Biochemist: The target is an ABC transporter protein from Hyphomicrobiales: MLAASPLVLAGCILITPPPARTFDLSAPVGIGNLRGNAGQILIVEPSALQALDGRGIVVRPGPSELNYFPGAQWADRLPRLLQSKMQESFESTGRAKAIGKPGDGLVIDYQILSSLRAFEFDGLLQTAKVAISIKIVDDRSGSVVASKEFSADAISASQNVEDVVFALDEAMDDVIIDIVRWSLRRL

The starting minibinder is: MEEAKRYYKEFLEEGDQEGRREFIRKMIFIGLVKNKEEFDKGFENAQFRQLFKIWYLRRKRRRNQ

This is the structural model for those sequences.
Amino acid sequence: MLAASPLVLAGCILITPPPARTFDLSAPVGIGNLRGNAGQILIVEPSALQALDGRGIVVRPGPSELNYFPGAQWADRLPRLLQSKMQESFESTGRAKAIGKPGDGLVIDYQILSSLRAFEFDGLLQTAKVAISIKIVDDRSGSVVASKEFSADAISASQNVEDVVFALDEAMDDVIIDIVRWSLRRL
Amino acid sequence: MEEAKRYYKEFLEEGDQEGRREFIRKMIFIGLVKNKEEFDKGFENAQFRQLFKIWYLRRKRRRNQ
């Protein structure tokens, strides 16, 4: 409990932590070997359990323990970031118009529903783990036309948050690339 | 160092501008460089070089699929 030390100024009124470092995620680009045109697709914000539905960067020091990296956070709620990165990745293929919100007068051909299953650093294995389940829904019929689970790991160069975020971003890239390829080949 | 330098030389010869932008964005996002003009200066940093090697090898694997 050394937070009182930063309050050596005359204003020892409140112990405030330093601002959290804020991290973004990149969208994968250059996804090749694709054909066809999926039309307009709605990328629904991923659902997630409470531990992943926030800005905390999840770390597991052991199999039954879940913590967050101190002093670090995502740039937005994680599900919102992933929605944005999936939109960008689908758009970058030139094979689909990807939107994040339904709008008046927009014709939606398919919805991409996703559930964020894992987005975490395994401290014992020094490994970033990403897992996302996907359902493709035909918007006209409301039927699920395809479903698949995707996962990837990436070894982190260290336990430092910068290396961990980079590894999570790399694992996310693998997962999103697989999602985009799988989705567009079925549509 | 020598391994990362070799991979960097290979990367430059490939002319992959899309990959260059992607890696720069990742380095900016984690705070290792300020902007895209600092890419070459970034290579003086050991962490940057290690992450570049990791990124480049994974990118090559993806492109070969």
């Amino acid at each position: 409990m050394l937070a009182a030390s930063p309050l050596v100024l005359a204003g020892c009124i409140l112990i405030t932590p330093p601002p959290a470092r804020t991290f973004d995620l990149s969208a994968p680009v250059g996804i090749g070997n694709l054909r066809g045109n999926a039309g307009q697709i709605l990328i629904v914000e991923p659902s997630a359990l409470q531990a992943l539905d926030g800005r905390g960067i999840v770390v597991r020091p052991g199999p039954s323990e879940l913590n967050y990296f101190p002093g670090a956070q995502w740039a937005d709620r994680l599900p919102r970031l992933l929605q944005s990165k999936m939109q960008e990745s689908f758009e970058s293929t030139g094979r689909a118009k990807a939107i994040g919100k339904p709008g008046d007068g927009l014709v939606i051909d398919y919805q991409i529903l996703s559930s964020l299953r894992a987005f975490e650093f395994d401290g014992l294995l020094q490994t970033a783990k990403v897992a996302i389940s996907i359902k493709i829904v035909d918007d006209r019929s409301g039927s699920v036309v395809a479903s698949k689970e995707f996962s990837a790991d990436a070894i982190s160069a260290s336990q430092n948050v910068e290396d961990v975020v980079f590894a999570l971003d790399e694992a996310m890239d693998d997962v999103i690339i697989d999602i985009v390829r799988w989705s567009l080949r079925r549509l | 160092m020598e391994e990362a330098k070799r991979y960097y030389k290979e990367f430059l010869e490939e002319g992959d501008q899309e990959g260059r932008r992607e890696f720069i964005r990742k380095m900016i996002f984690i705070g290792l460089v300020k902007n895209k003009e600092e890419f070459d200066k970034g290579f003086e940093n050991a962490q940057f070089r290690q992450l570049f090697k990791i990124w480049y090898l994974r990118r090559k694997r993806r492109r070969n699929q």

Structural biologist: Every structure and outcome here is a model's prediction, plausible but never measured.

Biochemist: What happens when the binder's Glu22 goes to Ile, Arg25 to Ser, Lys26 to Arg and Ile30 to Arg?

Structural biologist: Computed binding drops sharply, and no reliable pose remains. In the binder's second helix, Arg25 paired with target Glu88, while Ile30 lay against target Phe23, Glu162 and Val165. Losing that salt bridge and putting a charge on a partly greasy patch could both hurt.

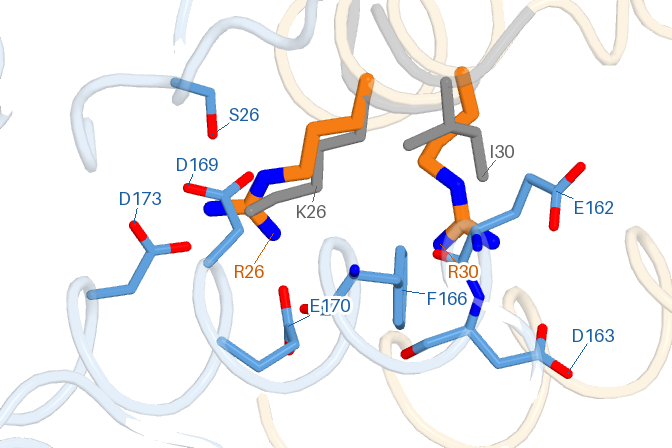
Binder Lys26 to Arg and Ile30 to Arg, overlaid on the earlier pose near target Phe166 and Asp169, with old side chains gray, new ones orange and target residues blue. Only one of the repeated predictions is pictured each time, with dashes for its possible hydrogen bonds; some don't hold up in repeat predictions, and the text doesn't count them.

Biochemist: Back on the starting binder, what about Glu18 to Ala, Lys26 to Arg and Arg58 to Lys?

Structural biologist: Predicted affinity is far lower, with no dependable placement. Binder Lys26 formed salt bridges with target Asp169, Glu170 and Asp173, and Arg58, in the fourth helix, with Glu170 and Asp174. Both positive charges survive, so reach and shape may matter too.

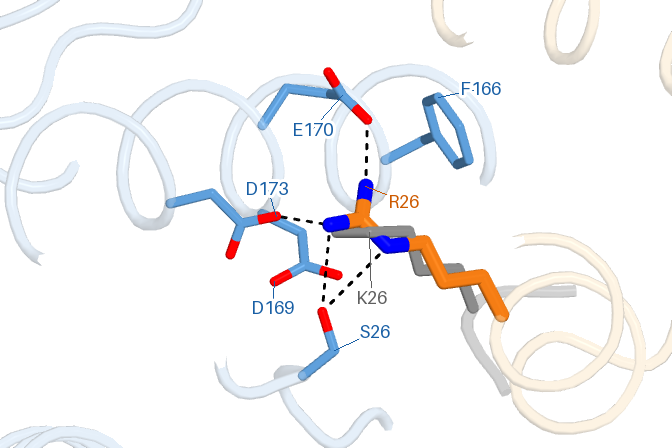
Binder Lys26 to Arg beside target Asp169, Glu170 and Asp173.

Biochemist: And Glu22 to Met, Met27 to Gln, Leu51 to Gly and Arg58 to Glu?

Structural biologist: Computed binding goes far down, leaving the pose uncertain. Binder Met27 and Leu51 both rested on the ring of target Phe166; glutamine is more polar, and glycine has no side chain. Glu58 would also face target acids that probably repel it.

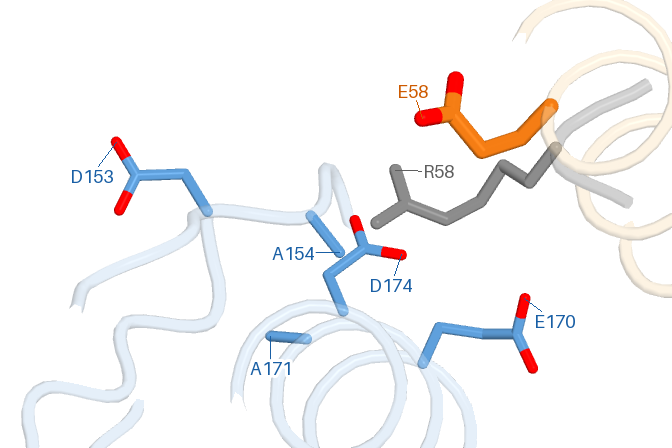
Binder Arg58 to Glu, overlaid on the earlier pose near target Glu170 and Asp174.

Biochemist: Suppose the swaps are Arg25 to Met, Met27 to Phe, Phe29 to Val and Leu51 to Val.

Structural biologist: Predicted affinity is much lower, without a trustworthy pose. Binder Phe29 covered the target's loop from Asp24 to Ser26, and valine offers less surface. The swaps at 27 and 51 stay hydrophobic but may fit target Phe166 poorly.

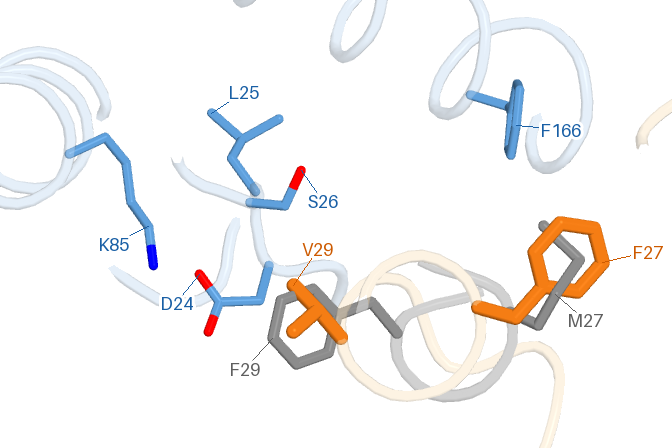
Binder Phe29 to Val and Met27 to Phe with target Asp24, Leu25, Ser26 and Phe166.

Biochemist: How do Ile30 to Asp and Arg58 to Asn fare?

Structural biologist: Computed binding falls steeply, and the complex cannot be placed reliably. The binder trades a hydrophobic side chain for an acid near target Glu162, and loses the positive charge facing Glu170 and Asp174. Either could be costly.

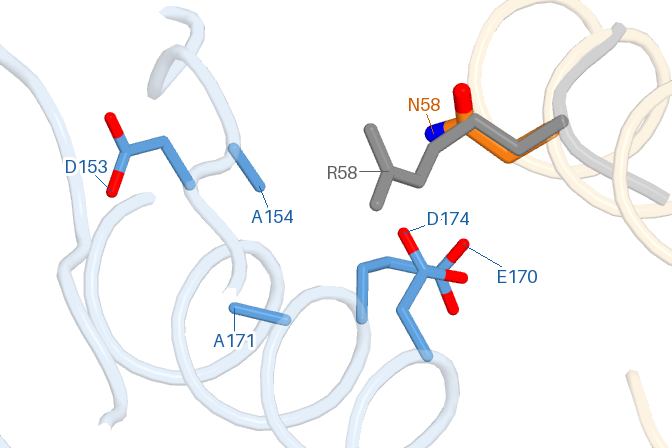
Binder Arg58 to Asn, overlaid on the earlier pose near target Glu170 and Asp174.

Biochemist: What about Glu22 to His, Gln47 to Arg and Arg59 to Tyr?

Structural biologist: Computed binding goes up, making this the best design so far. Binder Glu22 sat near like charges, target Glu170 and Asp173; histidine instead hydrogen-bonds to target Ser26 and leans on Val29. Binder Arg47 turns a hydrogen bond with target Asp163 into a salt bridge, and Tyr59 reaches target Val29, where arginine had no lasting contact. Any of these may help, despite some lost packing elsewhere.

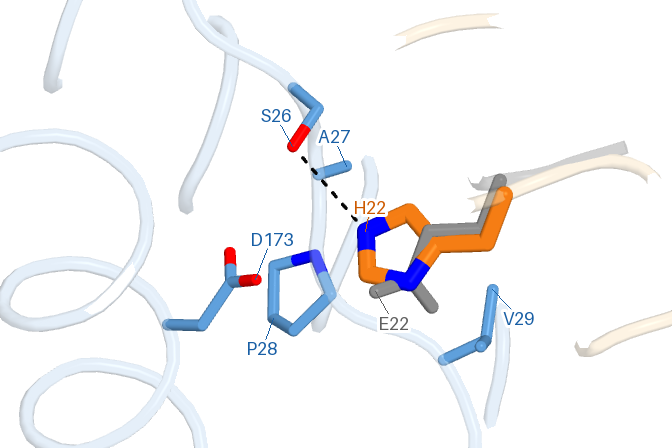
Binder Glu22 to His near target Ser26, Val29 and Asp173.

Biochemist: Keeping those swaps, what do Lys26 to Arg, Leu51 to Pro and Arg58 to Met do?

Structural biologist: Predicted affinity is far lower, and no convincing pose emerges. Proline probably disrupts the binder's fourth helix where it meets target Phe166, and methionine cannot replace arginine's salt bridges.

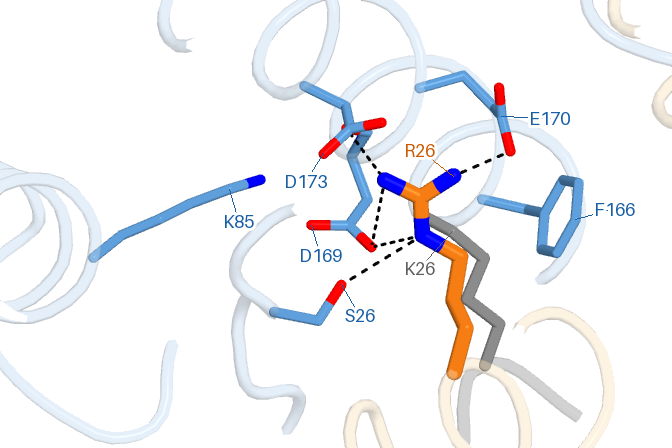
Binder Lys26 to Arg near target Ser26, Asp169, Glu170 and Asp173.

Biochemist: And Ile30 to Leu with Arg63 to Glu?

Structural biologist: Computed binding goes down. Binder Leu30 keeps the contact with target Phe166 and adds Leu25, Val165 and Asp169, while Glu63 gives up a faint touch on target Gly30. But binder His22 loses its hydrogen bond to target Ser26, and Arg62 its backbone bond to target Arg181. Those losses may outweigh the extra packing.

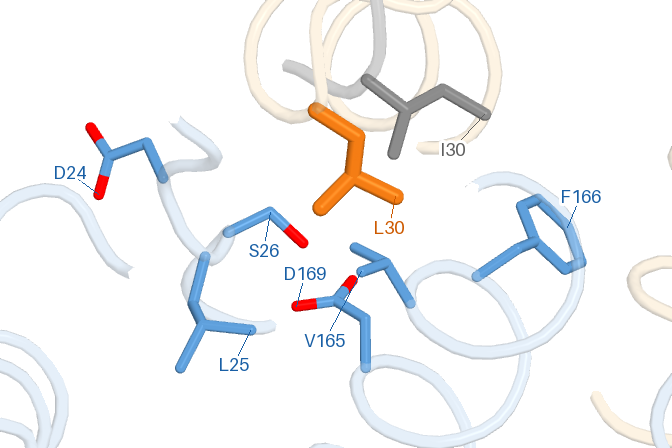
Binder Ile30 to Leu near target Leu25, Val165 and Phe166, with the old binder overlaid on the new pose.

Biochemist: What follows from Phe23 to Arg, Arg25 to Gln and Lys26 to Asn?

Structural biologist: Predicted affinity is much lower, with the binder's position unresolved. Binder Phe23 and Lys26 both lay against target Phe166. Asparagine is short and neutral, so it probably loses both that packing and lysine's pairing with the target's acids.

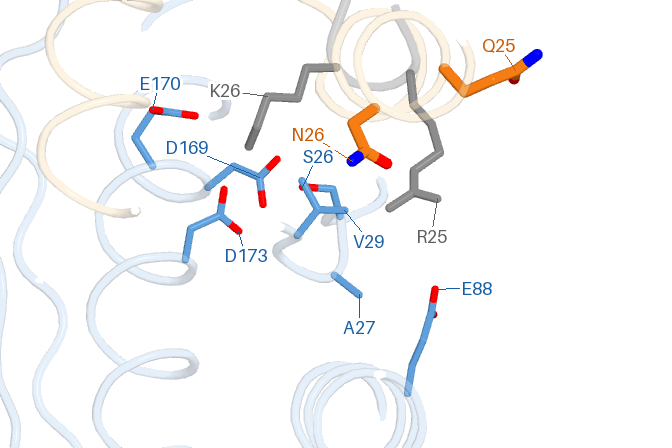
Binder Lys26 to Asn and Arg25 to Gln, overlaid on the earlier pose near target Ser26, Asp169 and Asp173.

Biochemist: How about Arg25 to Leu, Trp55 to Tyr and Arg58 to Gln?

Structural biologist: Computed binding plunges, and the pose is unreliable. Binder Arg25 and Trp55 only grazed the target, whereas Arg58 had its salt bridges and a hydrogen bond to the backbone of target Asp153. That makes it the obvious suspect, though it doesn't change alone.

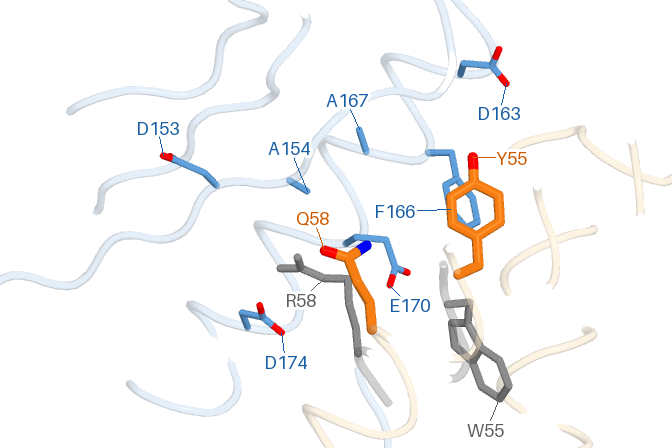
Binder Arg58 to Gln and Trp55 to Tyr, overlaid on the earlier pose near target Phe166, Glu170 and Asp174.

Biochemist: And Leu51 to Asn, Ile54 to Arg and Tyr59 to Thr?

Structural biologist: Predicted affinity is lower. Binder Asn51 still touches target Phe166, but Arg54 leaves the ring to hydrogen-bond with the backbone of target Ile155. Binder Thr59 loses tyrosine's contact with target Val29. The new bond apparently doesn't repay the lost hydrophobic cover.

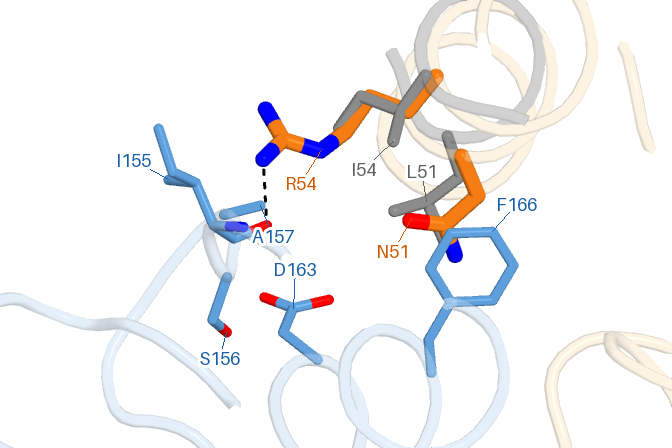
Binder Ile54 to Arg and Leu51 to Asn near target Ile155 and Phe166.

Biochemist: What do His22 to Glu, Arg25 to Glu, Phe29 to Arg and Gln50 to Asn give?

Structural biologist: A large fall in computed binding. Binder Glu22 again sits near target Glu170 and Asp173. Binder Arg29 gains a salt bridge with target Asp24 but approaches the positive Lys85, and binder Arg62 loses its pairing with target Asp174. Repulsion plausibly contributes.

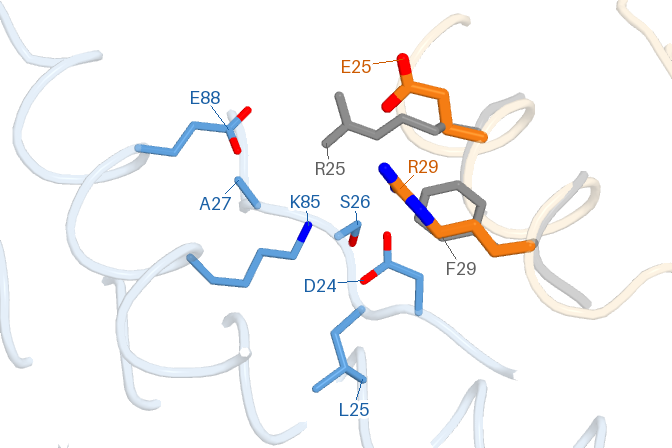
Binder Phe29 to Arg and Arg25 to Glu near target Asp24, Lys85 and Glu88.

Biochemist: What about Glu18 to Gln, Leu51 to Ile and Arg58 to Gln?

Structural biologist: Computed binding goes down, and the pose shifts. Binder Gln58 hydrogen-bonds to the backbone of target Ile155, but the salt bridges are gone. Binder Ile51 stays on target Phe166 while Ile54 comes off it, and Gln18 finds the backbone of target Gly30. Neutral hydrogen bonds seem a poor substitute for arginine's charge.

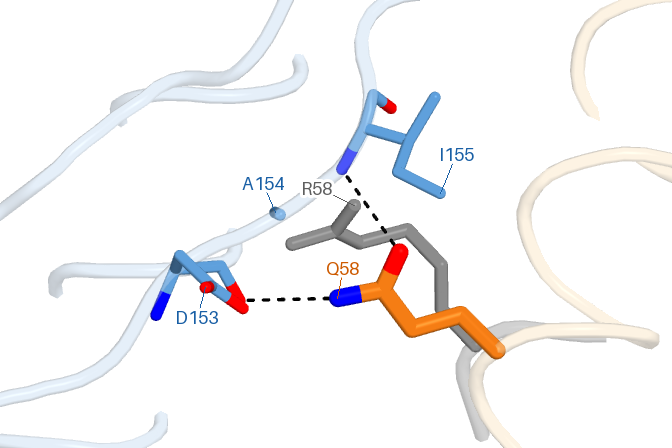
Binder Arg58 to Gln near target Asp153, Ala154 and Ile155, with the old binder overlaid on the new pose.

Biochemist: Suppose we take Arg25 to Val, Met27 to Tyr and Ile30 to Val.

Structural biologist: Predicted affinity is far lower, and no credible pose remains. Binder Met27 and Ile30 both met target Phe166. A bulky ring at one and a shorter side chain at the other may spoil the fit, and valines are also weak helix formers.

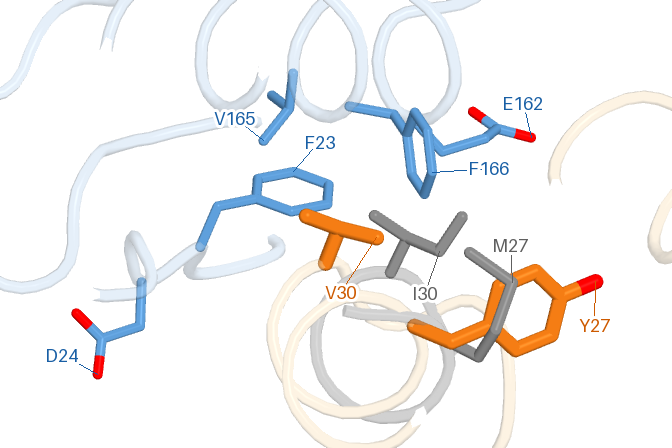
Binder Ile30 to Val and Met27 to Tyr near target Phe23, Val165 and Phe166.

Biochemist: And Lys26 to Arg with Tyr59 to His?

Structural biologist: Predicted affinity is lower. Binder Arg26 keeps lysine's salt bridges and adds hydrogen bonds to the target's backbone, so arginine can fit here. However, binder His59 only brushes target Val29, and His22 loses its bond to target Ser26. The contacts don't settle which swap is responsible.

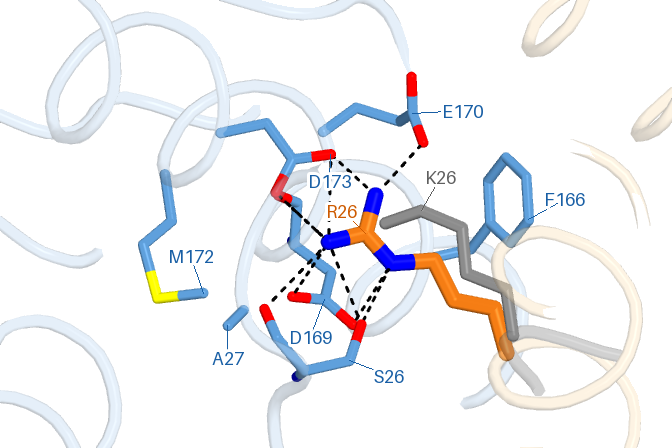
Binder Lys26 to Arg among target Ser26, Phe166, Asp169, Glu170 and Asp173.

Biochemist: What happens with Arg21 to Asn and Phe29 to Asn?

Structural biologist: Computed binding goes up a great deal, and this becomes the best design so far. Binder Phe29 lay across the target's loop; Asn29 instead hydrogen-bonds to the backbone of target Asp24 while still nestling against it. Binder Ile30 also gains contact with target Glu162. A small, neutral amide may suit this loop, though the swap at 21, which has no stable target contact before or after, could contribute indirectly.

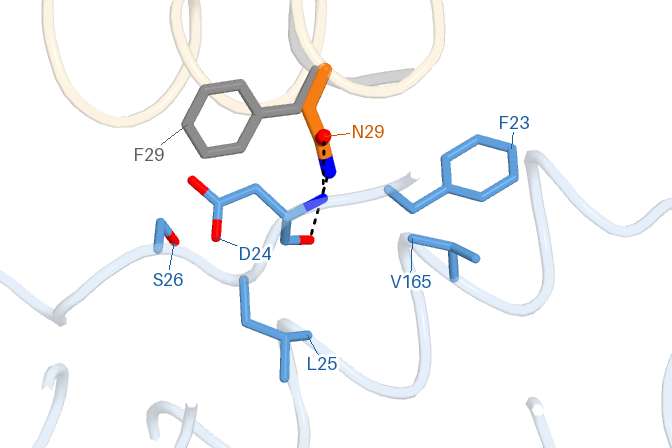
Binder Phe29 to Asn beside target Asp24, Leu25 and Ser26.

Biochemist: Building on that, what about Glu2 to Asp, Leu32 to Met, Phe39 to Leu and Arg47 to His?

Structural biologist: Predicted affinity is higher, so all four swaps join the best design so far. Only binder position 47 holds a steady contact, exchanging its salt bridge with target Asp163 for a hydrogen bond. That doesn't explain the gain; the other swaps might act through the binder's own fold.

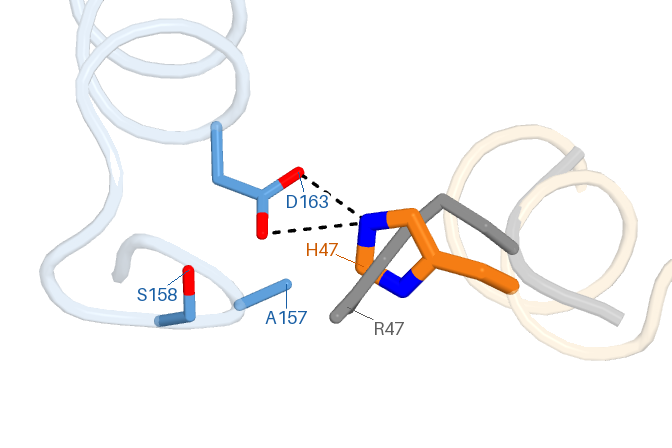
Binder Arg47 to His near target Ala157, Ser158 and Asp163.

Biochemist: And Lys26 to Arg with Met27 to Pro?

Structural biologist: Computed binding drops sharply, with no reliable pose. Proline removes methionine's packing against target Phe166 and probably distorts the binder's second helix. Since Arg26 can be accommodated, proline is the likelier cause.

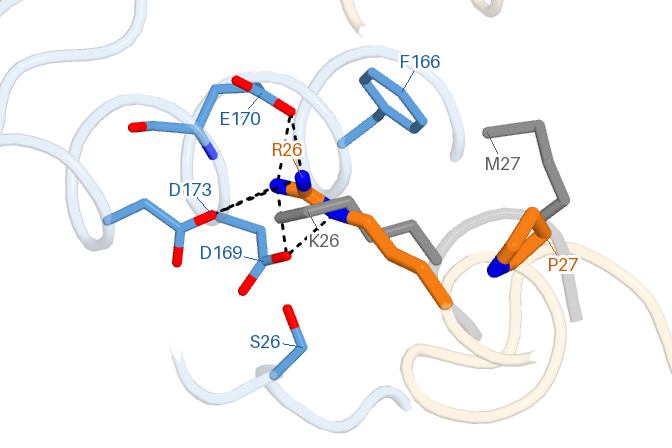
Binder Lys26 to Arg and Met27 to Pro near target Phe166, Asp169 and Asp173.

Biochemist: Which design comes out best overall?

Structural biologist: The one carrying Asp2, Asn21, His22, Asn29, Met32, Leu39, His47 and Tyr59. Its predicted affinity is far higher than the starting binder's, and its interface is modelled with confidence.

Its sequence is: MDEAKRYYKEFLEEGDQEGRNHFIRKMINIGMVKNKEELDKGFENAHFRQLFKIWYLRYKRRRNQ

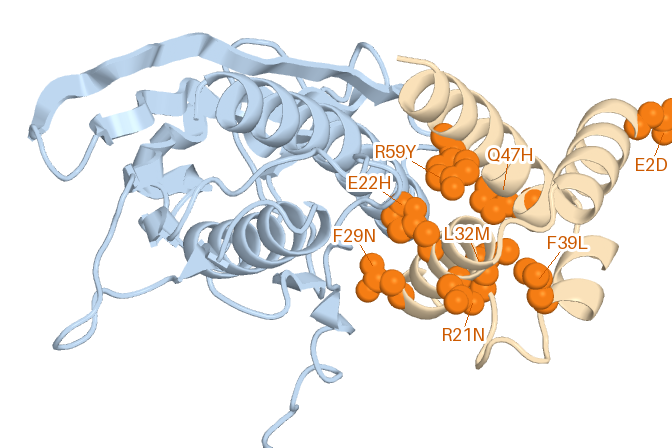
The whole final complex, with the target pale blue, the binder pale orange and side chains that differ from the start as orange spheres.

Biochemist: So what does this target want from a binder?

Structural biologist: The predictions favor hydrophobic cover for target Phe166, from binder Met27, Ile30, Leu51 and Ile54. Beside that, they favor long, positive side chains, binder Lys26, Arg58 and Arg62, facing target Asp169, Glu170, Asp173 and Asp174.

Along the target's loop from Asp24 to Val29, they favor hydrogen bonders, binder Asn29 and His22, with binder Tyr59 lying on the valine. Binder His47 supplies a partner for target Asp163.

They disfavor acids facing the target's acidic helix, prolines within the binder's helices, and reshaping the side chains around target Phe166. Every design that replaces binder Lys26 or Arg58 has lower predicted affinity, even when the charge is kept. The swaps always come in groups, though, so each single-position preference remains an inference.